Designing a minibinder against rat C-type lectin domain family 2 member D5

The target is the C-type lectin domain of rat C-type lectin domain family 2 member D5.

Target sequence: VGNKCFYFNEIPSNWTLSQTLCKEQGAELARFDTEEELNFLRRYKGSSGYWFGLHRESSAHPWKWTDNTEYNNSVSIGGDEKHGFLSDNGFSSGRGYIVRKSICRKPNSY

Starting binder sequence: EEEEEFEEYEKINEEIDEDVNLSYLKQTFIYEDKNGNTLKLTLEYRKGKKLSIEIKSSGNPKKFRKEIKEFIEDFKKILKKLQ

In silico complex, binder last:
Amino acid sequence: VGNKCFYFNEIPSNWTLSQTLCKEQGAELARFDTEEELNFLRRYKGSSGYWFGLHRESSAHPWKWTDNTEYNNSVSIGGDEKHGFLSDNGFSSGRGYIVRKSICRKPNSY
Amino acid sequence: EEEEEFEEYEKINEEIDEDVNLSYLKQTFIYEDKNGNTLKLTLEYRKGKKLSIEIKSSGNPKKFRKEIKEFIEDFKKILKKLQ
């Protein structure tokens, strides 16, 4: 059901370019609405870090999804950087100019 | 240290090039049903070199007919955007 909305970009790009690539296919960098979705992504992602749809203005600002809604901090995000990626150990933050693989999500709503 | 600031400045300069580059594309689509059966589709494109699609499934592949049809429609959109 909900799992059908995610796909992985396996060619590394910086965070901004990764979001642009998702948008070219009618998607966005992934947000995770349920624990089930996160568990699905952890099962199938590769061994490296993947950008997903969290960003912030600075380490002193709240995390926001790509649609600028505020992240509820249900899973802690390690580090002091401005862009979120999914690592093997959970959520981490990184400098947005670093190239990483990425996860896109197509809208579920019809 | 000065060297650390110089390296950060170079990383900032890399941000200027924001155009999407569709000369290289590799995407993995994974669908999972309620019984744990999977469909995995991998699309790889390299301009002037390679275009490949790999489809792997477990269980009865006919149960993924809708997902395969959806991928075909996505692939048509991707084709329009390749360089």

All structures and binding effects here are computed, not measured.

Does p.Glu15Lys/p.Glu32Arg carry any binding penalty against the starting binder, our first reference? Yes, a large one is predicted. Glu32, on the binder's second strand, lies against target Phe40 and Tyr44, hydrogen-bonds to Tyr44 and forms a salt bridge with Arg43. Binder Glu15, in a loop, has no lasting contact. The mutant cannot be placed reliably on the target, perhaps because arginine brings positive charge up to Arg43.

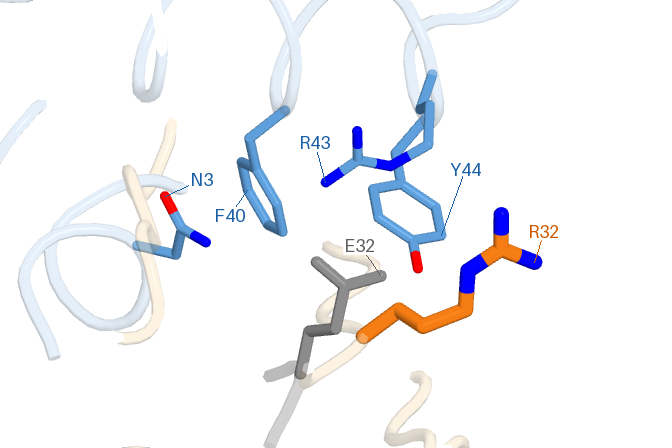
The p.Glu32Arg change is laid onto the reference pose, with the old side chain gray, the new one orange and target Phe40, Arg43 and Tyr44 blue. Only one of the repeated predictions is pictured each time, with dashes for its possible hydrogen bonds; the discussion ignores those that don't recur across predictions.

Would the p.Asp19Val/p.Glu32Ala mutant bind less well than the reference? Yes, its predicted binding is weaker. Binder loop position 19 makes no steady contact either way. Ala32 still touches target Phe40, but a methyl group cannot replace the polar links to Arg43 and Tyr44, and the binder shifts. Those losses are a likely cause.

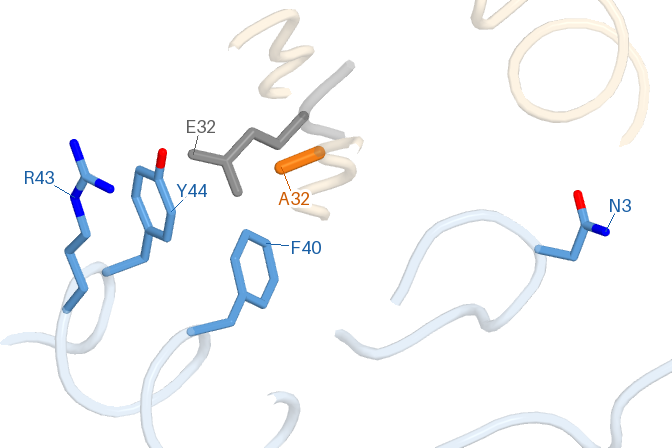
The p.Glu32Ala change appears beside target Phe40, Arg43 and Tyr44.

Is it true that p.Lys26Leu/p.Ile30Thr would leave binding unaffected? No, predicted binding drops sharply. On the binder's second strand, Lys26 pairs its backbone with target Glu10 and rests on Glu10 and Ile11, while Ile30 meets target Phe40 and Tyr44. No convincing complex emerges for the mutant. Polar threonine may suit those rings poorly, or the lysine's charge may matter beside Glu10.

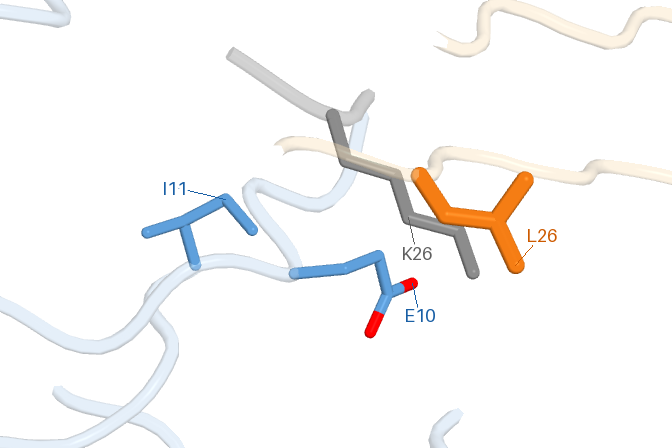
The p.Lys26Leu change is overlaid on the reference pose near target Glu10 and Ile11.

Is the p.Glu8Lys/p.Glu32Lys mutant worse at binding than the reference? Yes, it is predicted to be far worse, and its placement is uncertain. Glu8, on the binder's first strand, has no regular partner, so suspicion falls on Lys32, which cannot keep the salt bridge to target Arg43. Still, either charge reversal could contribute.

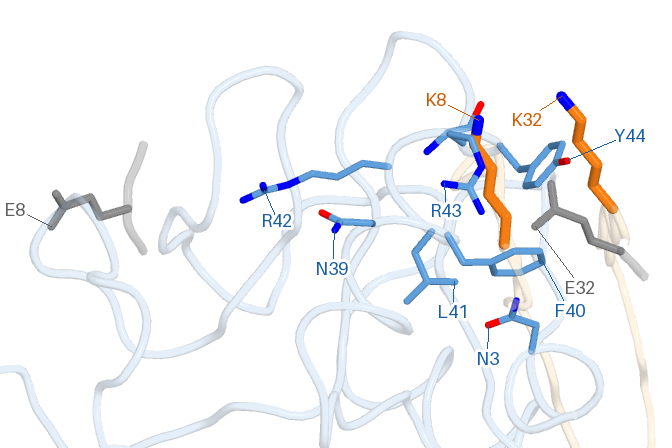
The p.Glu8Lys/p.Glu32Lys changes are set onto the reference pose with target Asn3 and Asn39 through Tyr44.

Any binding penalty from p.Gln27Asn/p.Ile30Val? Yes, a heavy computed penalty, with no dependable arrangement of the two proteins. Both changes shorten second-strand side chains by a carbon. Binder Gln27 lies on target Tyr7 and hydrogen-bonds to Asn9 and Gln25, which asparagine may fail to reach. Valine offers less bulk to target Phe40 and Tyr44, but this mutant cannot separate the two effects.

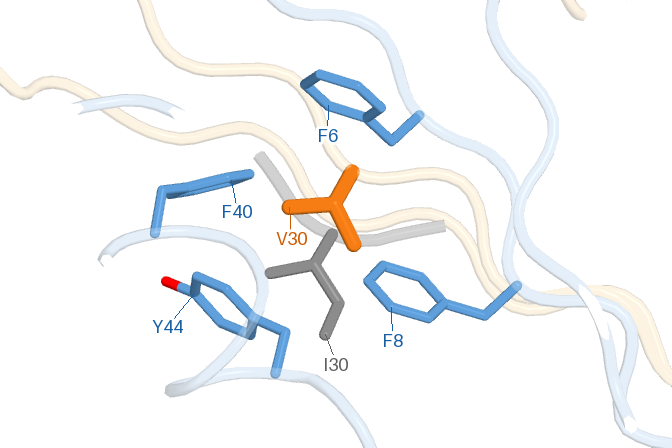
The p.Ile30Val change is shown among target Phe6, Phe8, Phe40 and Tyr44.

Would p.Glu32Gln/p.Asp74Val make the binder hold the target less well? Yes, much less well by prediction. Glutamine keeps the shape of binder Glu32 without the charge that pairs with target Arg43. On the binder's helix, valine removes the acid that pairs with target Lys106. The mutant finds no clear binding position, plausibly because these attractions are gone.

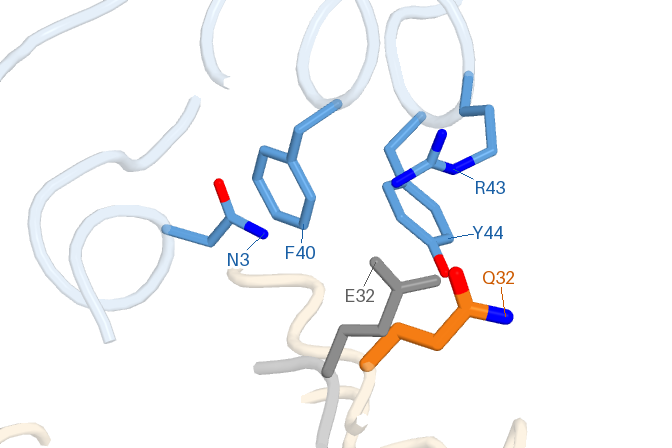
The p.Glu32Gln change is superimposed on the reference pose beside target Phe40, Arg43 and Tyr44.

Would binding be unaffected by p.Glu15Met/p.Phe29Leu/p.Lys81Arg? No, it is expected to drop. Met15, in a binder loop, remains without a steady contact. Second-strand Leu29 keeps the phenylalanine's contact with target Tyr7 and adds Cys5. On the helix, Arg81 retains the packing and salt bridge with target Glu24 but loses the hydrogen bond to its backbone.

The binder also moves. Its Ile30 gains backbone pairing with target Phe6, and its Tyr31 reaches target Asn3. However, its Thr28 loses packing on target Phe8 and a hydrogen bond to Glu10, and its Glu32 no longer bonds to target Tyr44. The losses seem to outweigh the gains.

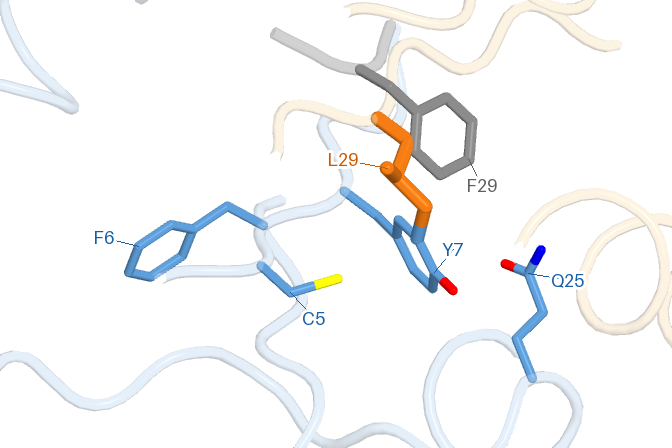
The p.Phe29Leu change is drawn with target Cys5, Phe6, Tyr7 and Gln25.

Is p.Tyr9Phe/p.Glu32Phe a poorer binder than the reference? Yes, far poorer in the prediction, which leaves its position unresolved. Binder Tyr9, on the first strand, makes no sustained contact. A ring at binder position 32 might seem a match for target Phe40 and Tyr44, but it cannot form a salt bridge with Arg43 and may crowd the site.

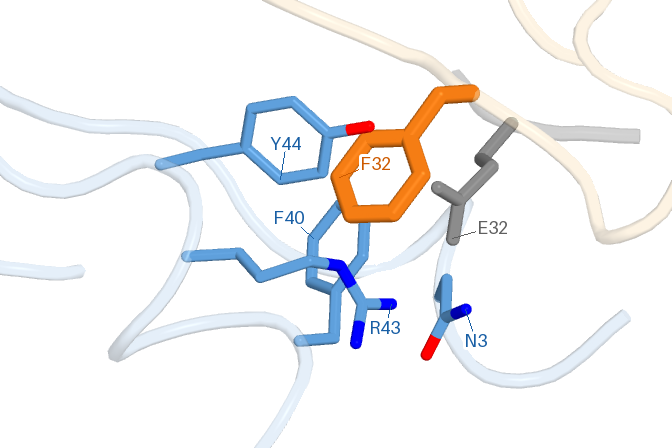
The p.Glu32Phe change is placed on the reference pose near target Phe40, Arg43 and Tyr44.

Does p.Ile12Val/p.Gln27Thr/p.Glu32Val cost any binding? Yes, the predicted cost is large, and no trustworthy complex results. Ile12, on the binder's first strand, only grazes target Tyr97. The other changes look more consequential: threonine is probably too short to span target Asn9 and Gln25, and valine offers no charge to target Arg43.

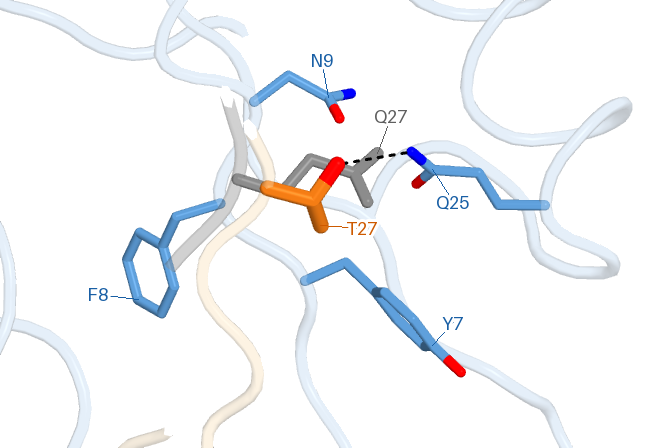
The p.Gln27Thr change appears with target Tyr7, Phe8, Asn9 and Gln25.

Would the p.Thr28Trp/p.Lys81Tyr mutant bind less well than the reference? Yes, modelled binding is far weaker. Second-strand Trp28 preserves the threonine's contacts with target Phe8 and Glu10 and adds packing against Glu10 and Tyr44. Binder Tyr81 hydrogen-bonds to target Glu24 but gives up the lysine's salt bridge and packing. The binder shifts, and its Glu70 gains a hydrogen bond to target Ser109. The lost charge or the added bulk may be responsible, though the contacts do not readily explain so large a drop.

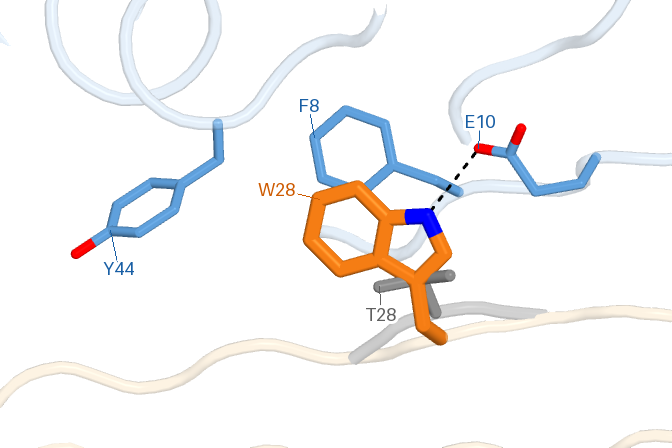
The p.Thr28Trp change is shown against target Phe8, Glu10 and Tyr44.

Is it true that p.Leu22Val/p.Glu32Lys would make no difference to binding? No, computed binding falls steeply, with no settled placement. Leu22, in a binder loop, merely brushes target Leu21. Lysine at binder position 32 has now fared badly with different companion changes, strengthening the inference that positive charge is unwelcome near target Arg43.

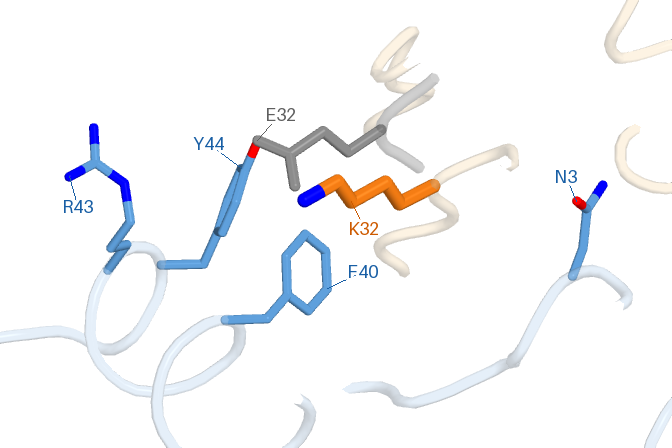
The p.Glu32Lys change is drawn beside target Phe40, Arg43 and Tyr44.

Is the p.Ile30Val/p.Ile53Val mutant worse at binding than the reference, still the starting design? No, it is predicted to be better, and it becomes the new reference. Binder position 53, on the fourth strand, has no steady contact before or after. Val30 keeps target Phe40 and Tyr44, adds packing on Phe6 and Phe8, and pairs its backbone with Phe6. As the binder shifts, its Tyr31 gains target Asn3 and Cys5, while its Glu32 leaves target Tyr44.

The smaller side chain may let the strand settle closer to these rings. The same valine fared badly alongside p.Gln27Asn, which suggests that the asparagine was the trouble, although no mutant tests Val30 alone.

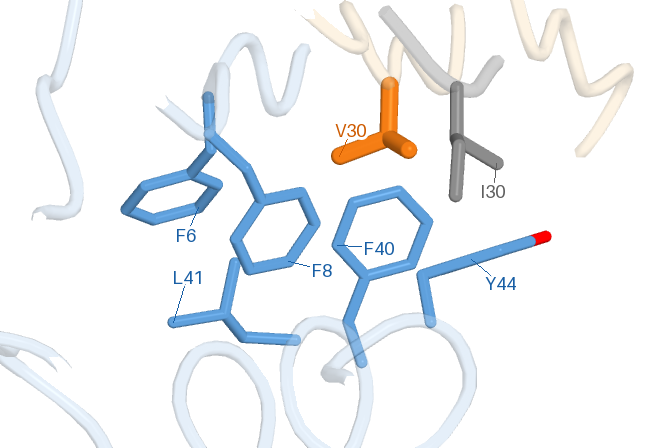
The p.Ile30Val change sits among target Phe6, Phe8, Phe40, Leu41 and Tyr44.

Any binding penalty from p.Glu5Asp/p.Lys34Leu/p.Asp74Ser? None; the prediction is a gain, and all three changes join the reference. Binder loop position 5 stays without a regular partner. Loop residue Lys34 has a backbone hydrogen bond to target Asn3, whereas Leu34 rests on Gly2. On the helix, Ser74 keeps a backbone hydrogen bond to target Gln25 and trades the salt bridge with Lys106 for further hydrogen bonding to Gln25. That bridge therefore seems dispensable, at least when a small polar residue takes over.

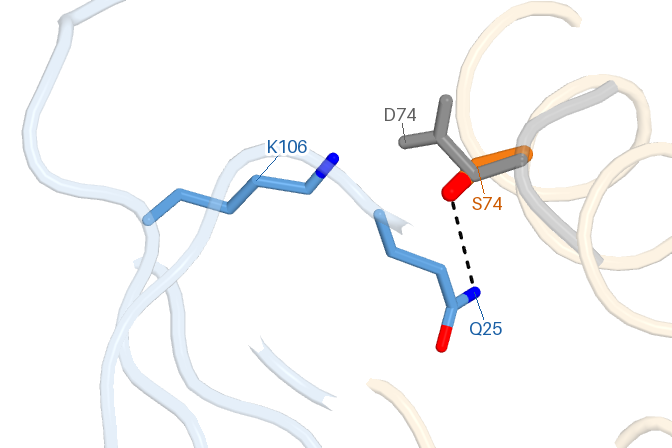
The p.Asp74Ser change appears with target Gln25 and Lys106.

Would the p.Asp33Phe/p.Leu82Asp mutant bind less well than this reference? Yes, it is expected to bind far less well. Position 33, on the binder's second strand, only skims target Asn3 with either side chain. Helix residue Leu82 lies against target Leu21, and aspartate loses that contact. Binder Phe71 also leaves target Cys5, and binder Ser74 loses its backbone bond to target Gln25. A charge in place of a hydrophobic contact plausibly unsettles the helix.

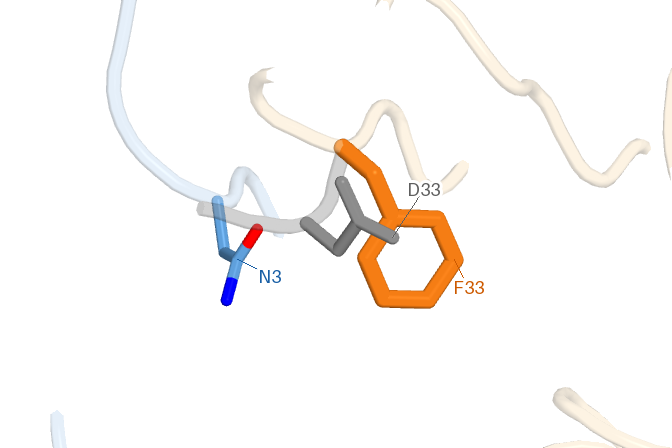
The p.Asp33Phe change is shown near target Asn3.

Would p.Val30Ile/p.Ser74His leave binding as it is? No, predicted binding drops greatly, and the mutant cannot be positioned with confidence. Isoleucine, tolerated in the starting binder, may be too bulky for the fit that valine makes with target Phe6 and Phe8. Histidine may likewise be too large to replace serine against target Gln25. Either could be responsible.

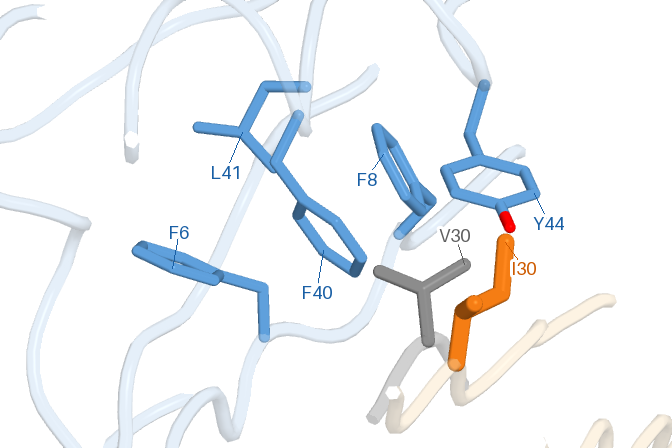
The p.Val30Ile change is drawn among target Phe6, Phe8, Phe40, Leu41 and Tyr44.

Is the p.Tyr31Leu/p.Ile78Leu mutant worse at binding than the reference? No, it is computed to be better, and both changes are kept. Second-strand Leu31 gives up the tyrosine's contacts with target Asn3 but stays on Cys5. Helix residue Leu78 meets target Glu24 and Gln25, just as isoleucine does. Elsewhere, binder Phe29 gains target Cys5, binder Glu32 gains target Lys4, and binder Phe71 moves from target Cys5 to Tyr7, while binder Ser74 loses its backbone bond to target Gln25. The benefit may come from this repacking, since the changed residues gain no partners themselves.

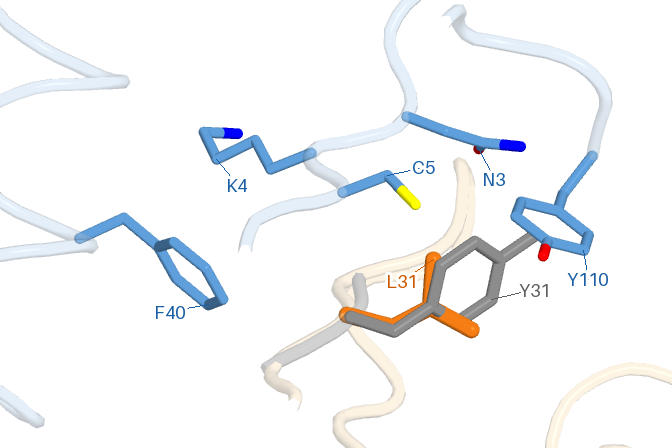
The p.Tyr31Leu change appears beside target Asn3, Lys4 and Cys5.

This mutant is the best design overall, predicted to bind far better than the start, with a confidently modelled interface. It carries p.Glu5Asp/p.Ile30Val/p.Tyr31Leu/p.Lys34Leu/p.Ile53Val/p.Asp74Ser/p.Ile78Leu.

Final binder sequence: EEEEDFEEYEKINEEIDEDVNLSYLKQTFVLEDLNGNTLKLTLEYRKGKKLSVEIKSSGNPKKFRKEIKEFIESFKKLLKKLQ

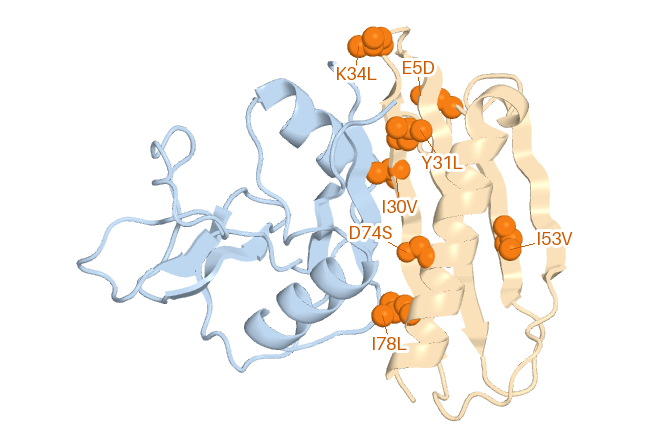
The whole final complex shows the target in pale blue and the binder in pale orange, with side chains that differ from the start as orange spheres.

What, then, does this target want from a binder? The predictions favor a strand whose positions 26, 28, 30 and 32 pair backbone to backbone with target Glu10, Phe8, Phe6 and Lys4. Along it, they favor lysine at 26, a glutamine at 27 that reaches target Asn9 and Gln25, compact threonine at 28, hydrophobic residues at 29 and 31 against target Cys5, and small, nonpolar valine at 30 among the target's aromatic rings. Position 32 does best as glutamate, whose salt bridge is with target Arg43 at the start and Lys4 at the end.

On the binder's helix, they favor Phe71 against target Tyr7, small polar Ser74 and nonpolar Leu78 at target Gln25, Lys81 opposite target Glu24, and leucine at 82. They disfavor mutants that replace Glu32, shorten Gln27, make position 30 polar, put large rings at 28, 74 or 81, or put an acid at 82. Because every mutant combines changes, each of these single-position preferences remains an inference.